# Reshaping a Minibinder for the Strand Surface of Biotin Carboxylase

The target surface covered by this minibinder is built mostly from neighboring strands, with loops at its edges. Exposed strand backbone offers hydrogen bonds, greasy side chains form shallow patches, and acidic residues sit among them. The target is bacterial biotin carboxylase, and the sequence shown may be only one domain of it. Every structure here is a computed model, and every change in binding is a model's judgment of those predicted interfaces, not a measurement.

Target sequence: MKLNVTVNGIAYSVEVEVEEEKRQIAPIYFGGGSGATHSEPANASVSGVSANAVVAPLAGSVFKILVEEGEEIEAGQVLLILEAMKMETEITAPNAGTITSVRVAVGDSVQGGQALITID

Starting binder sequence: SGYTGYVEQDGNNVIVPMRVKSKNIRLIRMALFKVFRRFGFYLQAVMINRDDDGKWANVYFLFIPKSLENLKKMPKGTEIIVTVND

This is the structural model for those sequences.
């Protein structure tokens, strides 16, 4: 599908694939025994994480996680959704790669700058 | 349909606010991602504030530059228009 974007009147033709959403609407299952695990890295929530980390741009709660460890993802793909004060924040991949870790679970509170997902 | 936003800058971030139909958010996101990548920006996040009926949203596309020099390529007030055939 071709879209037209103009930047100060200069036109750019962009081809966007219309992908069907392949969401697993399976119940989100967490290993119940690990639900009390430490949200250990309060100190690691600062900005300046490694180039392979996808960080939260603002504080919020994890609403959905759309990827799993080991999954190949594309640049610009939505990886997870945060929620704060009626605003959904889609967190997107900066580059294509493979998910190496998912550091958060649905329902977790996160701070701005906190590493959420690593990509290799 | 045409959707217009004007670039805002906040520190090292570039923000493109737009009022869009909710059904077109994904298409607009991908289009802006591809164009801004050519200007040396990564898409960091998309913040979505939906109307009560869910048909329209105020959306904020958040970009960060690969290099601080790239901020000059998207100065405050740059007009962005995305045209979607829907």
């Amino acid at each position: 599908m071709k879209l037209n974007v103009t930047v100060n009147g200069i036109a750019y033709s962009v081809e966007v694939e219309v992908e069907e959403e392949k969401r697993q609407i399976a119940p989100i299952y967490f290993g119940g025994g690990s639900g009390a695990t430490h949200s250990e890295p309060a100190n690691a929530s600062v900005s300046g994480v490694s180039a392979n980390a996808v960080v939260a741009p603002l504080a919020g709660s994890v609403f959905k996680i759309l990827v799993e460890e080991g999954e190949e993802i594309e640049a610009g793909q939505v990886l997870l959704i945060l929620e704060a004060m009626k605003m959904e924040t889609e967190i997107t991949a900066p580059n294509a790669g493979t998910i190496t870790s998912v550091r958060v679970a649905v329902g977790d509170s996160v701070q701005g700058g906190q590493a959420l997902i690593t990509i290799d | 349909s045409g959707y217009t936003g004007y670039v805002e800058q906040d520190g090292n971030n570039v923000i493109v606010p737009m009022r869009v139909k909710s059904k077109n958010i994904r298409l607009i996101r991908m289009a802006l991602f591809k164009v801004f990548r050519r200007f040396g920006f990564y898409l960091q996040a998309v913040m979505i504030n939906r109307d009560d009926d869910g048909k329209w949203a105020n959306v904020y596309f958040l970009f960060i530059p690969k290099s601080l020099e790239n901020l000059k390529k998207m100065p405050k007030g740059t007009e962005i228009i995305v045209t979607v055939n829907d």

In the starting model, the binder's helix 1 lay over target residues M1, V5, Y12, V16, A75 and G76. Its strand 3 paired with the target strand containing E88, E90 and T92, while strand 5 paired along N4, T6 and N8. Each mutant below was compared with the parent sequence, meaning the best design so far.

1. The first mutant combined A31V, F33Y and A45L. On the binder's helix 1, A31 lightly touched target V5, V14 and V16, and F33 packed against A75 and G76. On strand 3, A45 made slight contact with P57 and the stretch from T89 to T92. The combination was predicted to be strongly deleterious, so the parent sequence stayed. The model could not place the new side chains with confidence. Added bulk at the small alanines may have been hard to fit, but the substitutions cannot be separated.

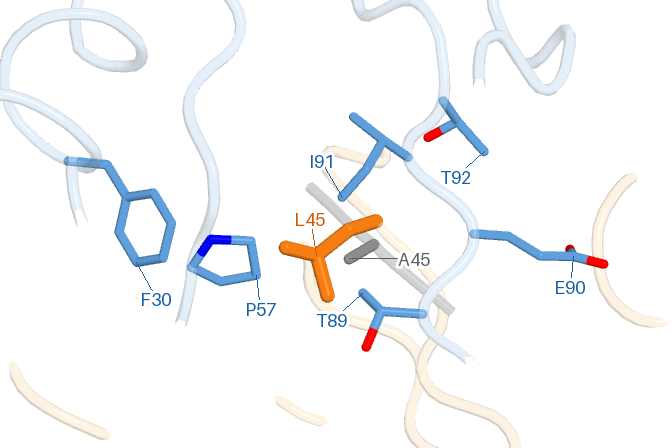
Close-up of A45L on the binder, with the old side chain in gray, the new one in orange and target residues F30, P57, T89, E90, I91 and T92 in blue. In every panel, a dashed line is a polar contact in that particular model; the discussion ignores those that don't recur across predictions.

2. L32D was joined to A45L. L32, on helix 1, only grazed target V5, and A45 was the same lightly buried strand residue as before. This mutant too was predicted to be strongly deleterious, and the parent sequence was kept. Again no reliable placement emerged, so there were no new contacts to interpret. A charged aspartate is a poor match for greasy V5, though A45L may equally have been responsible.

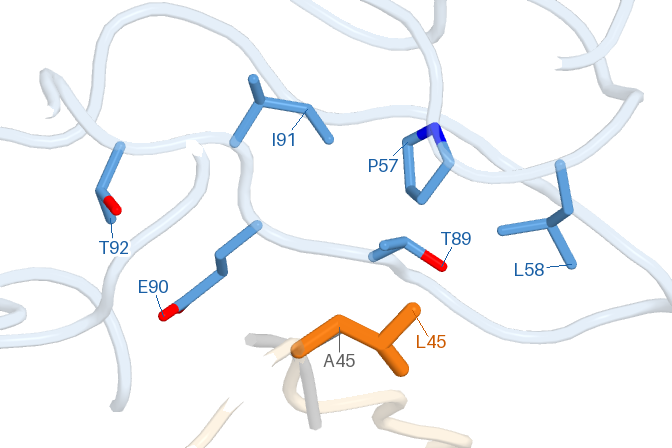
Close-up of A45L on the binder beside target residues P57, L58, T89, E90, I91 and T92.

3. R26Y + L27K changed neighbors near the start of helix 1. The side chain of R26 hydrogen-bonded to the backbone of target E19, and L27 packed on M1. The pair was predicted to be deleterious and was set aside. Y26 made only faint contact with E17, while K27 still lay against M1. Elsewhere, binder R29 lost its salt bridge with target E90. Weaker polar contacts from the arginines may explain the decline.

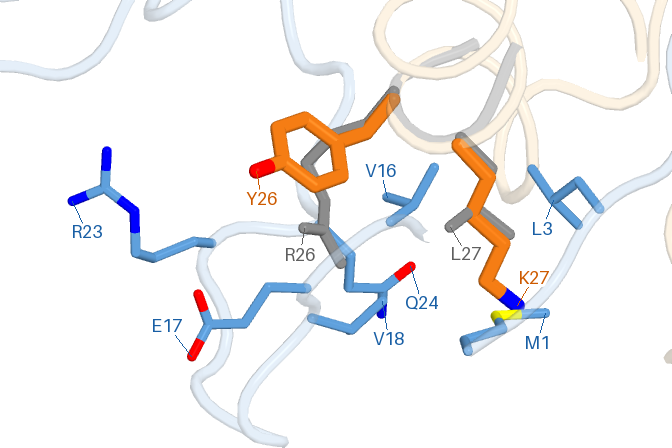
Close-up of R26Y and L27K on the binder, with target residues M1, L3, V16, E17, V18, R23 and Q24.

4. N49R + M74L + E79L spanned strand 3, a loop and strand 5. N49 lightly touched target K86 and M87, M74 packed on V7, and E79 hydrogen-bonded with N8 through its backbone. Together they were predicted to be neutral, and the parent sequence was retained. R49 touched the same residues as lightly, L74 had a looser hold on V7, and L79 kept the backbone bonding. That bonding probably survived because it does not depend on the side chain.

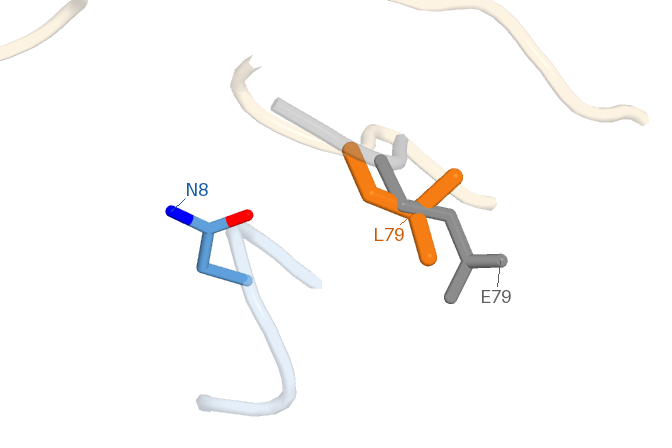
Close-up of E79L on the binder beside target residue N8.

5. Q44H + N49R placed both substitutions on strand 3. Q44 had a backbone hydrogen bond to target T92, while N49 just reached K86 and M87. This mutant was predicted to be beneficial and became the new parent sequence, carrying H44 and R49 forward. The H44 side chain hydrogen-bonded to the backbone of V55 and packed on V55 and P57, and the backbone pairing with T92 became fuller. R49 touched what N49 had. Histidine's ring, able both to pack and to hydrogen-bond, is a plausible source of the gain, although R49 was not tested apart.

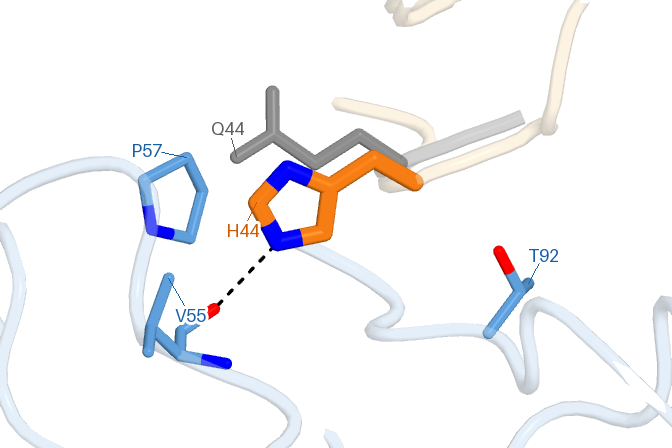
Close-up of Q44H on the binder, with target residues V55, P57 and T92.

6. F39M + H44Q + D51S came next. F39, on helix 1, packed on target V7 and Y12; H44 held V55, P57 and T92; D51, in a loop, had no steady target contact. The mutant was predicted to be deleterious, so the parent sequence kept H44. M39 still packed on V7 and Y12, but Q44 retained only the backbone bonding to T92. Losing the ring's contacts is the likeliest reason, with some doubt left by the accompanying substitutions.

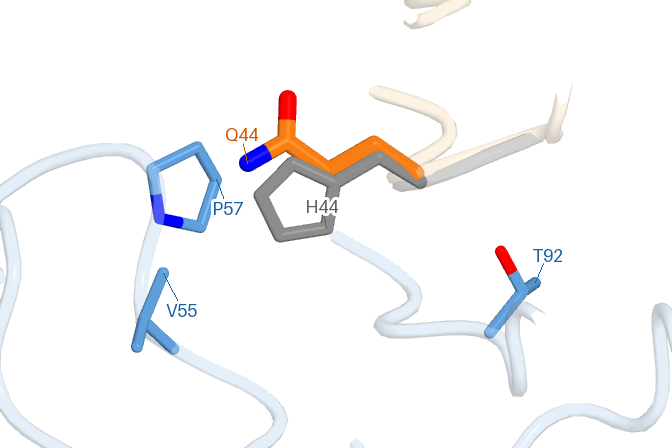
Close-up of H44Q on the binder, with target residues V55, P57 and T92.

7. L27Y + M47S paired a helix 1 position with one on strand 3. L27 packed on target M1, and M47 packed on L58, M87 and T89. The prediction was deleterious, and neither substitution was kept. Y27 spread over M1, L3 and V18, but S47 lost L58, keeping M87 and adding a hydrogen bond to T89. Serine is probably too small to replace methionine's greasy contact, and the broader reach of Y27 did not make up for it.

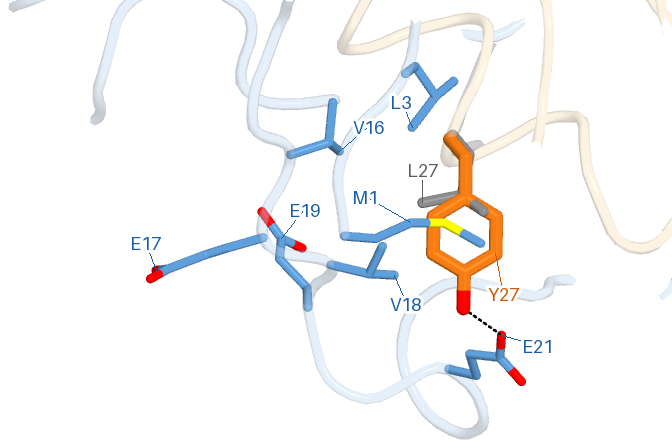
Close-up of L27Y on the binder among target residues M1, L3, V16, E17, V18, E19 and E21.

8. In R26K + H44R, both replacements were positively charged. R26 now had a salt bridge with target E19 as well as a side-chain hydrogen bond to its backbone, and H44 held V55, P57 and T92. The mutant was predicted to be deleterious and was not adopted. K26 only brushed E19. R44 still bonded to the V55 backbone and packed on V55, but lost P57 and part of the pairing with T92. Charge alone apparently did not replace the fit of the original side chains.

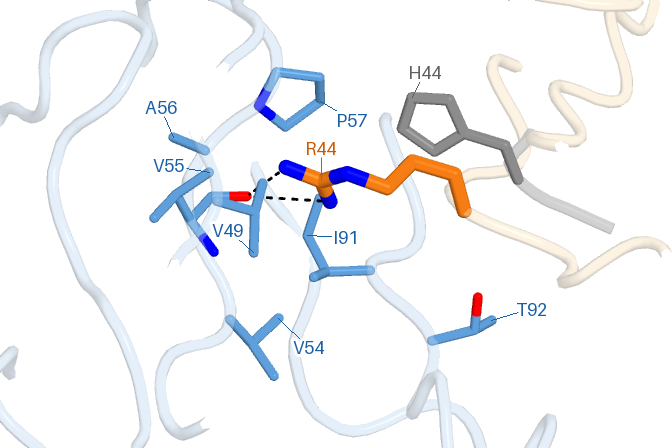
Close-up of H44R on the binder, with target residues V49, V54, V55, A56, P57, I91 and T92.

9. H44D + I80L altered strands 3 and 5. H44 had the contacts just described, and I80 packed on target V7. This combination was predicted to be strongly deleterious, leaving the parent sequence unchanged. D44 kept a backbone bond to T92 but lost V55 and P57, whereas L80 still packed on V7. R26 also lost its bond to the E19 backbone. Short, charged aspartate is a poor substitute for a ring that packs, which may account for much of the loss.

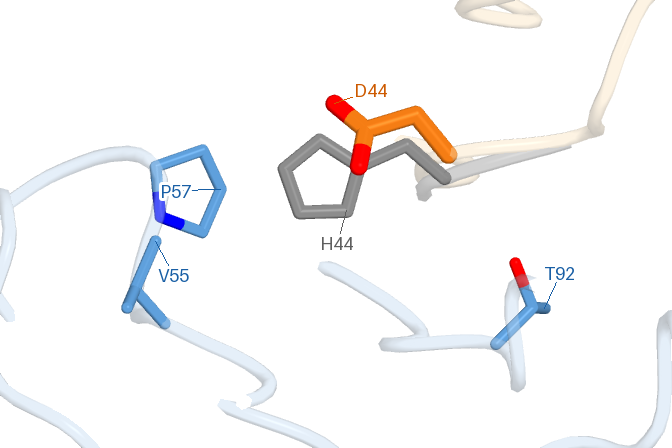
Close-up of H44D on the binder, with target residues V55, P57 and T92.

10. Y42R + M47Q changed two strand 3 residues. Y42 packed on target P94, and M47 on L58, M87 and T89. The outcome was predicted to be strongly deleterious, and the parent sequence stayed. R42 still lay on P94, while Q47 kept M87 and T89 but lost L58. Glutamine's polar end probably suits a greasy contact less well than methionine, though Y42R may have contributed.

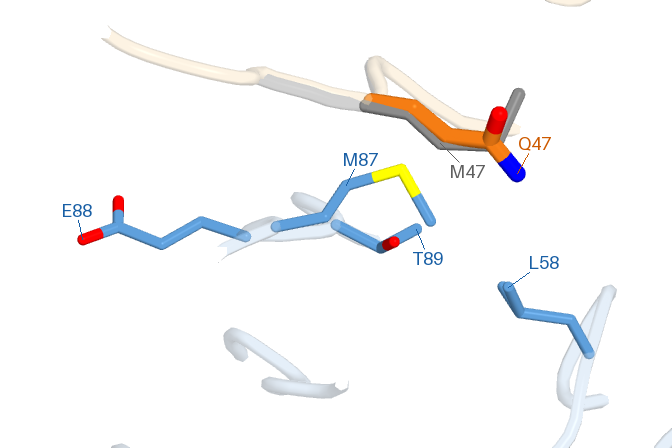
Close-up of M47Q on the binder, with target residues L58, M87, E88 and T89.

11. F33M + G77T + I81W touched helix 1 and strand 5. F33 packed on target A75 and G76, G77 barely met N8, and I81 paired with T6 through its backbone. The set was predicted to be neutral and was not carried forward. M33 kept A75, T77 changed little, and W81 added packing on T6 to the preserved pairing. R37 gained hydrogen bonds to P94 and N95, while R26 lost its bond to E19. These gains and losses may have offset one another.

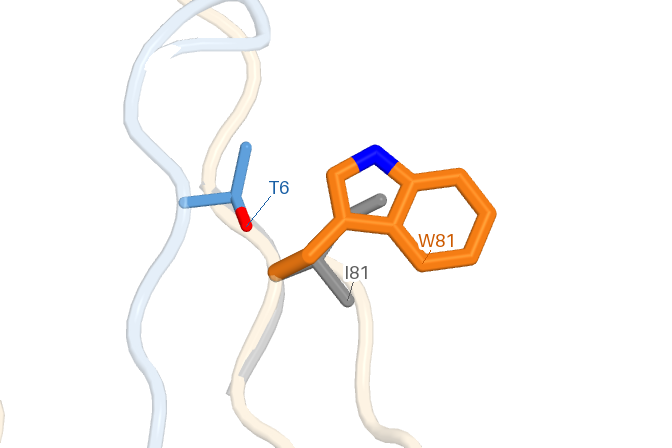
Close-up of I81W on the binder beside target residue T6.

12. V35I + L43P joined a helix 1 residue to one on strand 3. V35 packed on target V5 and Y12; L43 packed on T92 and bonded to it through its backbone. The mutant was predicted to be deleterious and was rejected. I35 reached V14 as well, but P43 lost T92 and rested on G76 instead. Proline's ring limits backbone hydrogen bonding, a likely cost in a pairing strand.

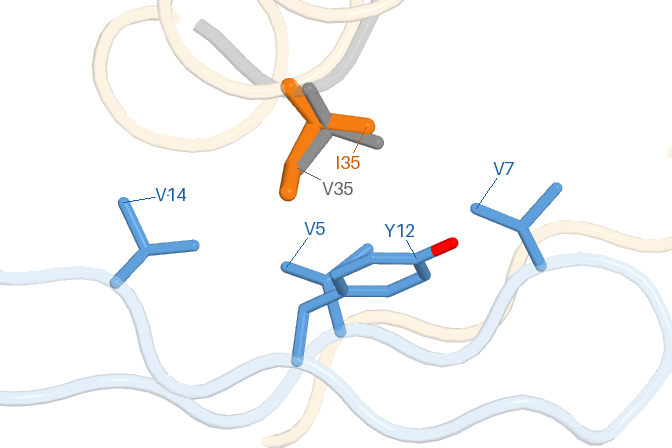
Close-up of V35I on the binder, with target residues V5, V7, Y12 and V14.

13. Y42L + V82S modified strands 3 and 5. Y42 packed on target P94, and V82 on V5. The prediction was neutral, so the parent sequence kept both original residues. L42 still packed on P94, S82 made only weak contact with N4 and V5, and binder L32 moved onto V5. A greasy leucine seems able to stand in for tyrosine against proline, although the paired substitution could mask a small effect.

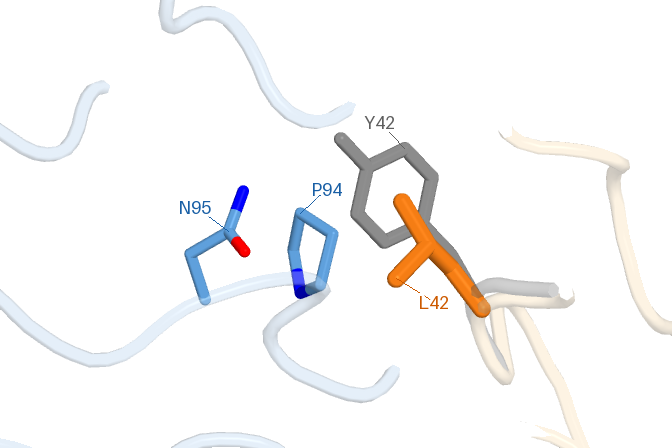
Close-up of Y42L on the binder beside target residues P94 and N95.

14. F33M returned, this time with Y60N. F33 packed on target A75 and G76 from helix 1, while Y60, on strand 4, barely touched M87. The mutant was predicted to be beneficial and became the parent sequence, adding M33 and N60. M33 packed on A75 but not G76, and N60 had no steady target contact. The contacts do not explain the improvement, nor do they show which substitution produced it.

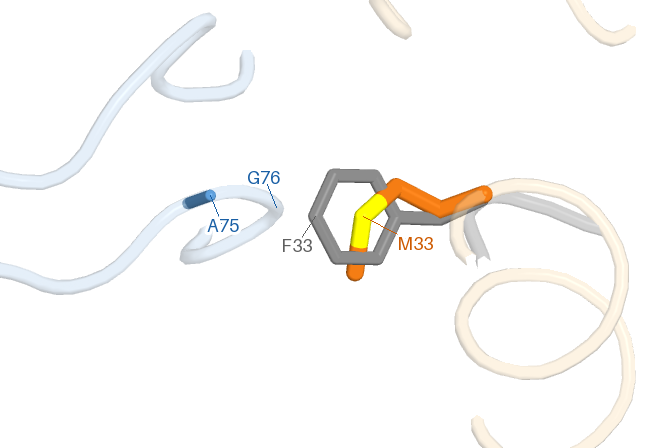
Close-up of F33M on the binder beside target residues A75 and G76.

15. R26M + I81Y + T83W placed larger or greasier side chains on helix 1 and strand 5. In this parent model R26 only skimmed target V18, while I81 and T83 paired through their backbones with T6 and N4. The result was predicted to be strongly deleterious, and the parent sequence was retained. M26 packed on E19, and both strand pairings survived, but binder K34 lost its packing on V14. The modelled contacts offer no clear reason for so large a drop.

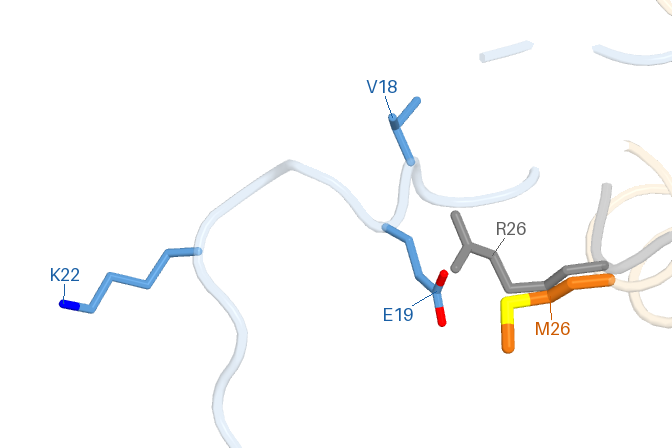
Close-up of R26M on the binder, with target residues V18, E19 and K22.

16. Y42V + V59A + M74I combined strand 3, strand 4 and loop positions. Y42 packed on target P94, V59 had no steady target contact, and M74 packed on V7. The mutant was predicted to be beneficial and became the parent sequence with V42, A59 and I74. V42 still packed on P94, A59 remained out of contact, and I74 touched V7 only lightly. Binder M30 gained packing on G76. Valine evidently preserved the greasy contact with P94, but the source of the gain is unclear.

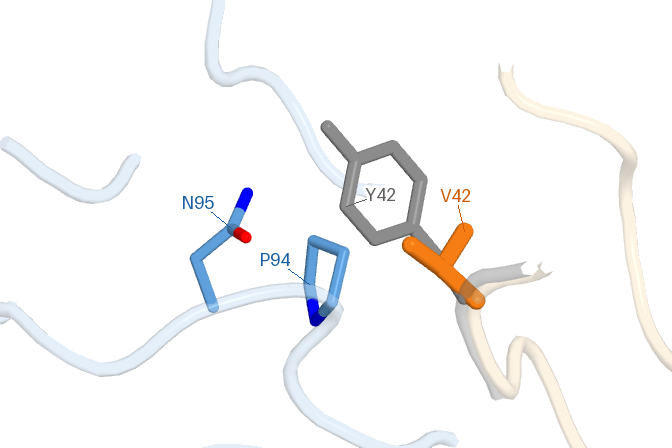
Close-up of Y42V on the binder beside target residues P94 and N95.

17. A31M + L43I + A45V enlarged two alanines and reshaped a leucine. A31 packed on target L3, L43 packed on and bonded to T92, and A45 lightly touched the strand from T89 to T92 and P57. The set was predicted to be strongly deleterious and was discarded. M31 added V5, and V45 packed on T89 and I91, yet I43 lost its firm hold on T92. L27 traded M1 for L3, M30 lost G76, and V42 lost P94. The new bulk may have disturbed neighboring contacts.

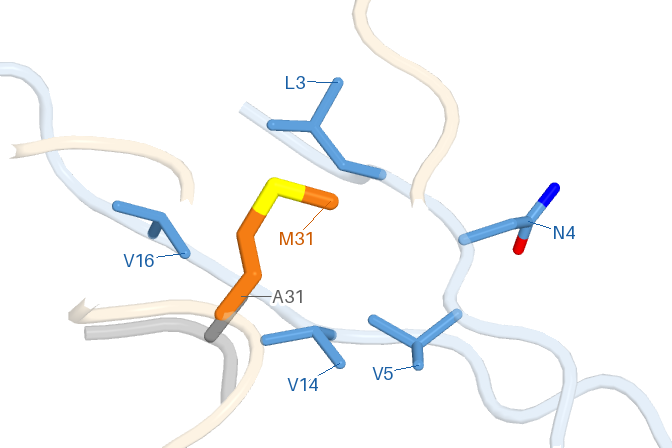
Close-up of A31M on the binder, with target residues L3, N4, V5, V14 and V16.

18. R38K + E79D kept the charge at each position. R38, on helix 1, packed on target Y12, and E79, on strand 5, bonded with N8 through its backbone. The pair was predicted to be neutral, and the parent sequence was left as it was. K38 touched Y12 only weakly, while D79 kept the backbone bonding. The shorter acid probably mattered little because those bonds do not come from the side chain.

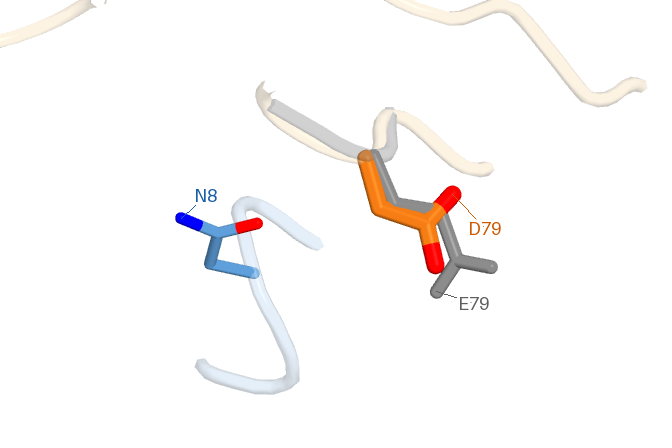
Close-up of E79D on the binder beside target residue N8.

The best design overall was therefore the mutant from paragraph 16, which combines F33M, Y42V, Q44H, N49R, V59A, Y60N and M74I. It was predicted to be strongly beneficial relative to the starting binder.

Final binder sequence: SGYTGYVEQDGNNVIVPMRVKSKNIRLIRMALMKVFRRFGFVLHAVMIRRDDDGKWANANFLFIPKSLENLKKIPKGTEIIVTVND

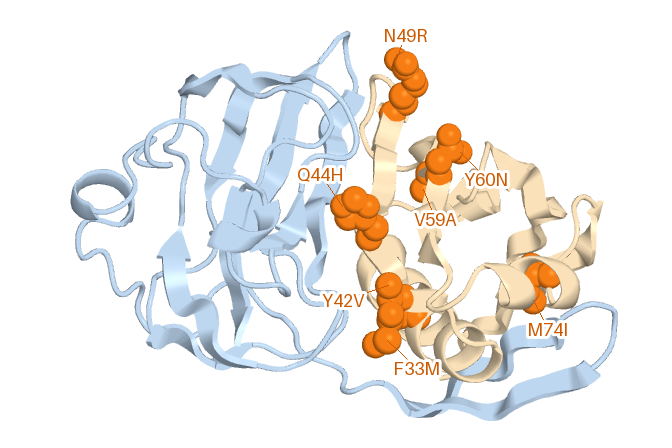
The whole final complex, with the target in pale blue, the binder in pale orange and the side chains that differ from the start shown as orange spheres.

What does this target want from a binder? The predictions favor keeping strands 3 and 5 paired with the target's exposed strands. At position 43, leucine held T92, and mutants with proline or isoleucine there fared worse. At position 79, leucine and aspartate both appeared in neutral mutants, which suggests that the backbone matters more than the side chain.

Position 44 favors histidine, which can pack on V55 and P57 while bonding to the V55 backbone. Mutants with glutamine, arginine or aspartate there were all predicted to be worse. Position 47 favors a greasy side chain that reaches L58, as methionine does; the mutants with serine and glutamine lost that contact. Position 42 favors a nonpolar residue against P94: valine appeared in a beneficial mutant and leucine in a neutral one, while arginine appeared in a strongly deleterious one.

On helix 1, methionine at position 33 was tolerated in one combination and part of a gain in another. Arginine at position 26 looks worth keeping near E17 and E19, although its modelled contacts shifted. Leucine at position 27 is also the safer choice.

The clearest things to avoid are bulk at A31 and A45, proline in the pairing strand and polar replacements at M47. Since substitutions were always tested in company, these remain preferences of the predictions, not isolated effects.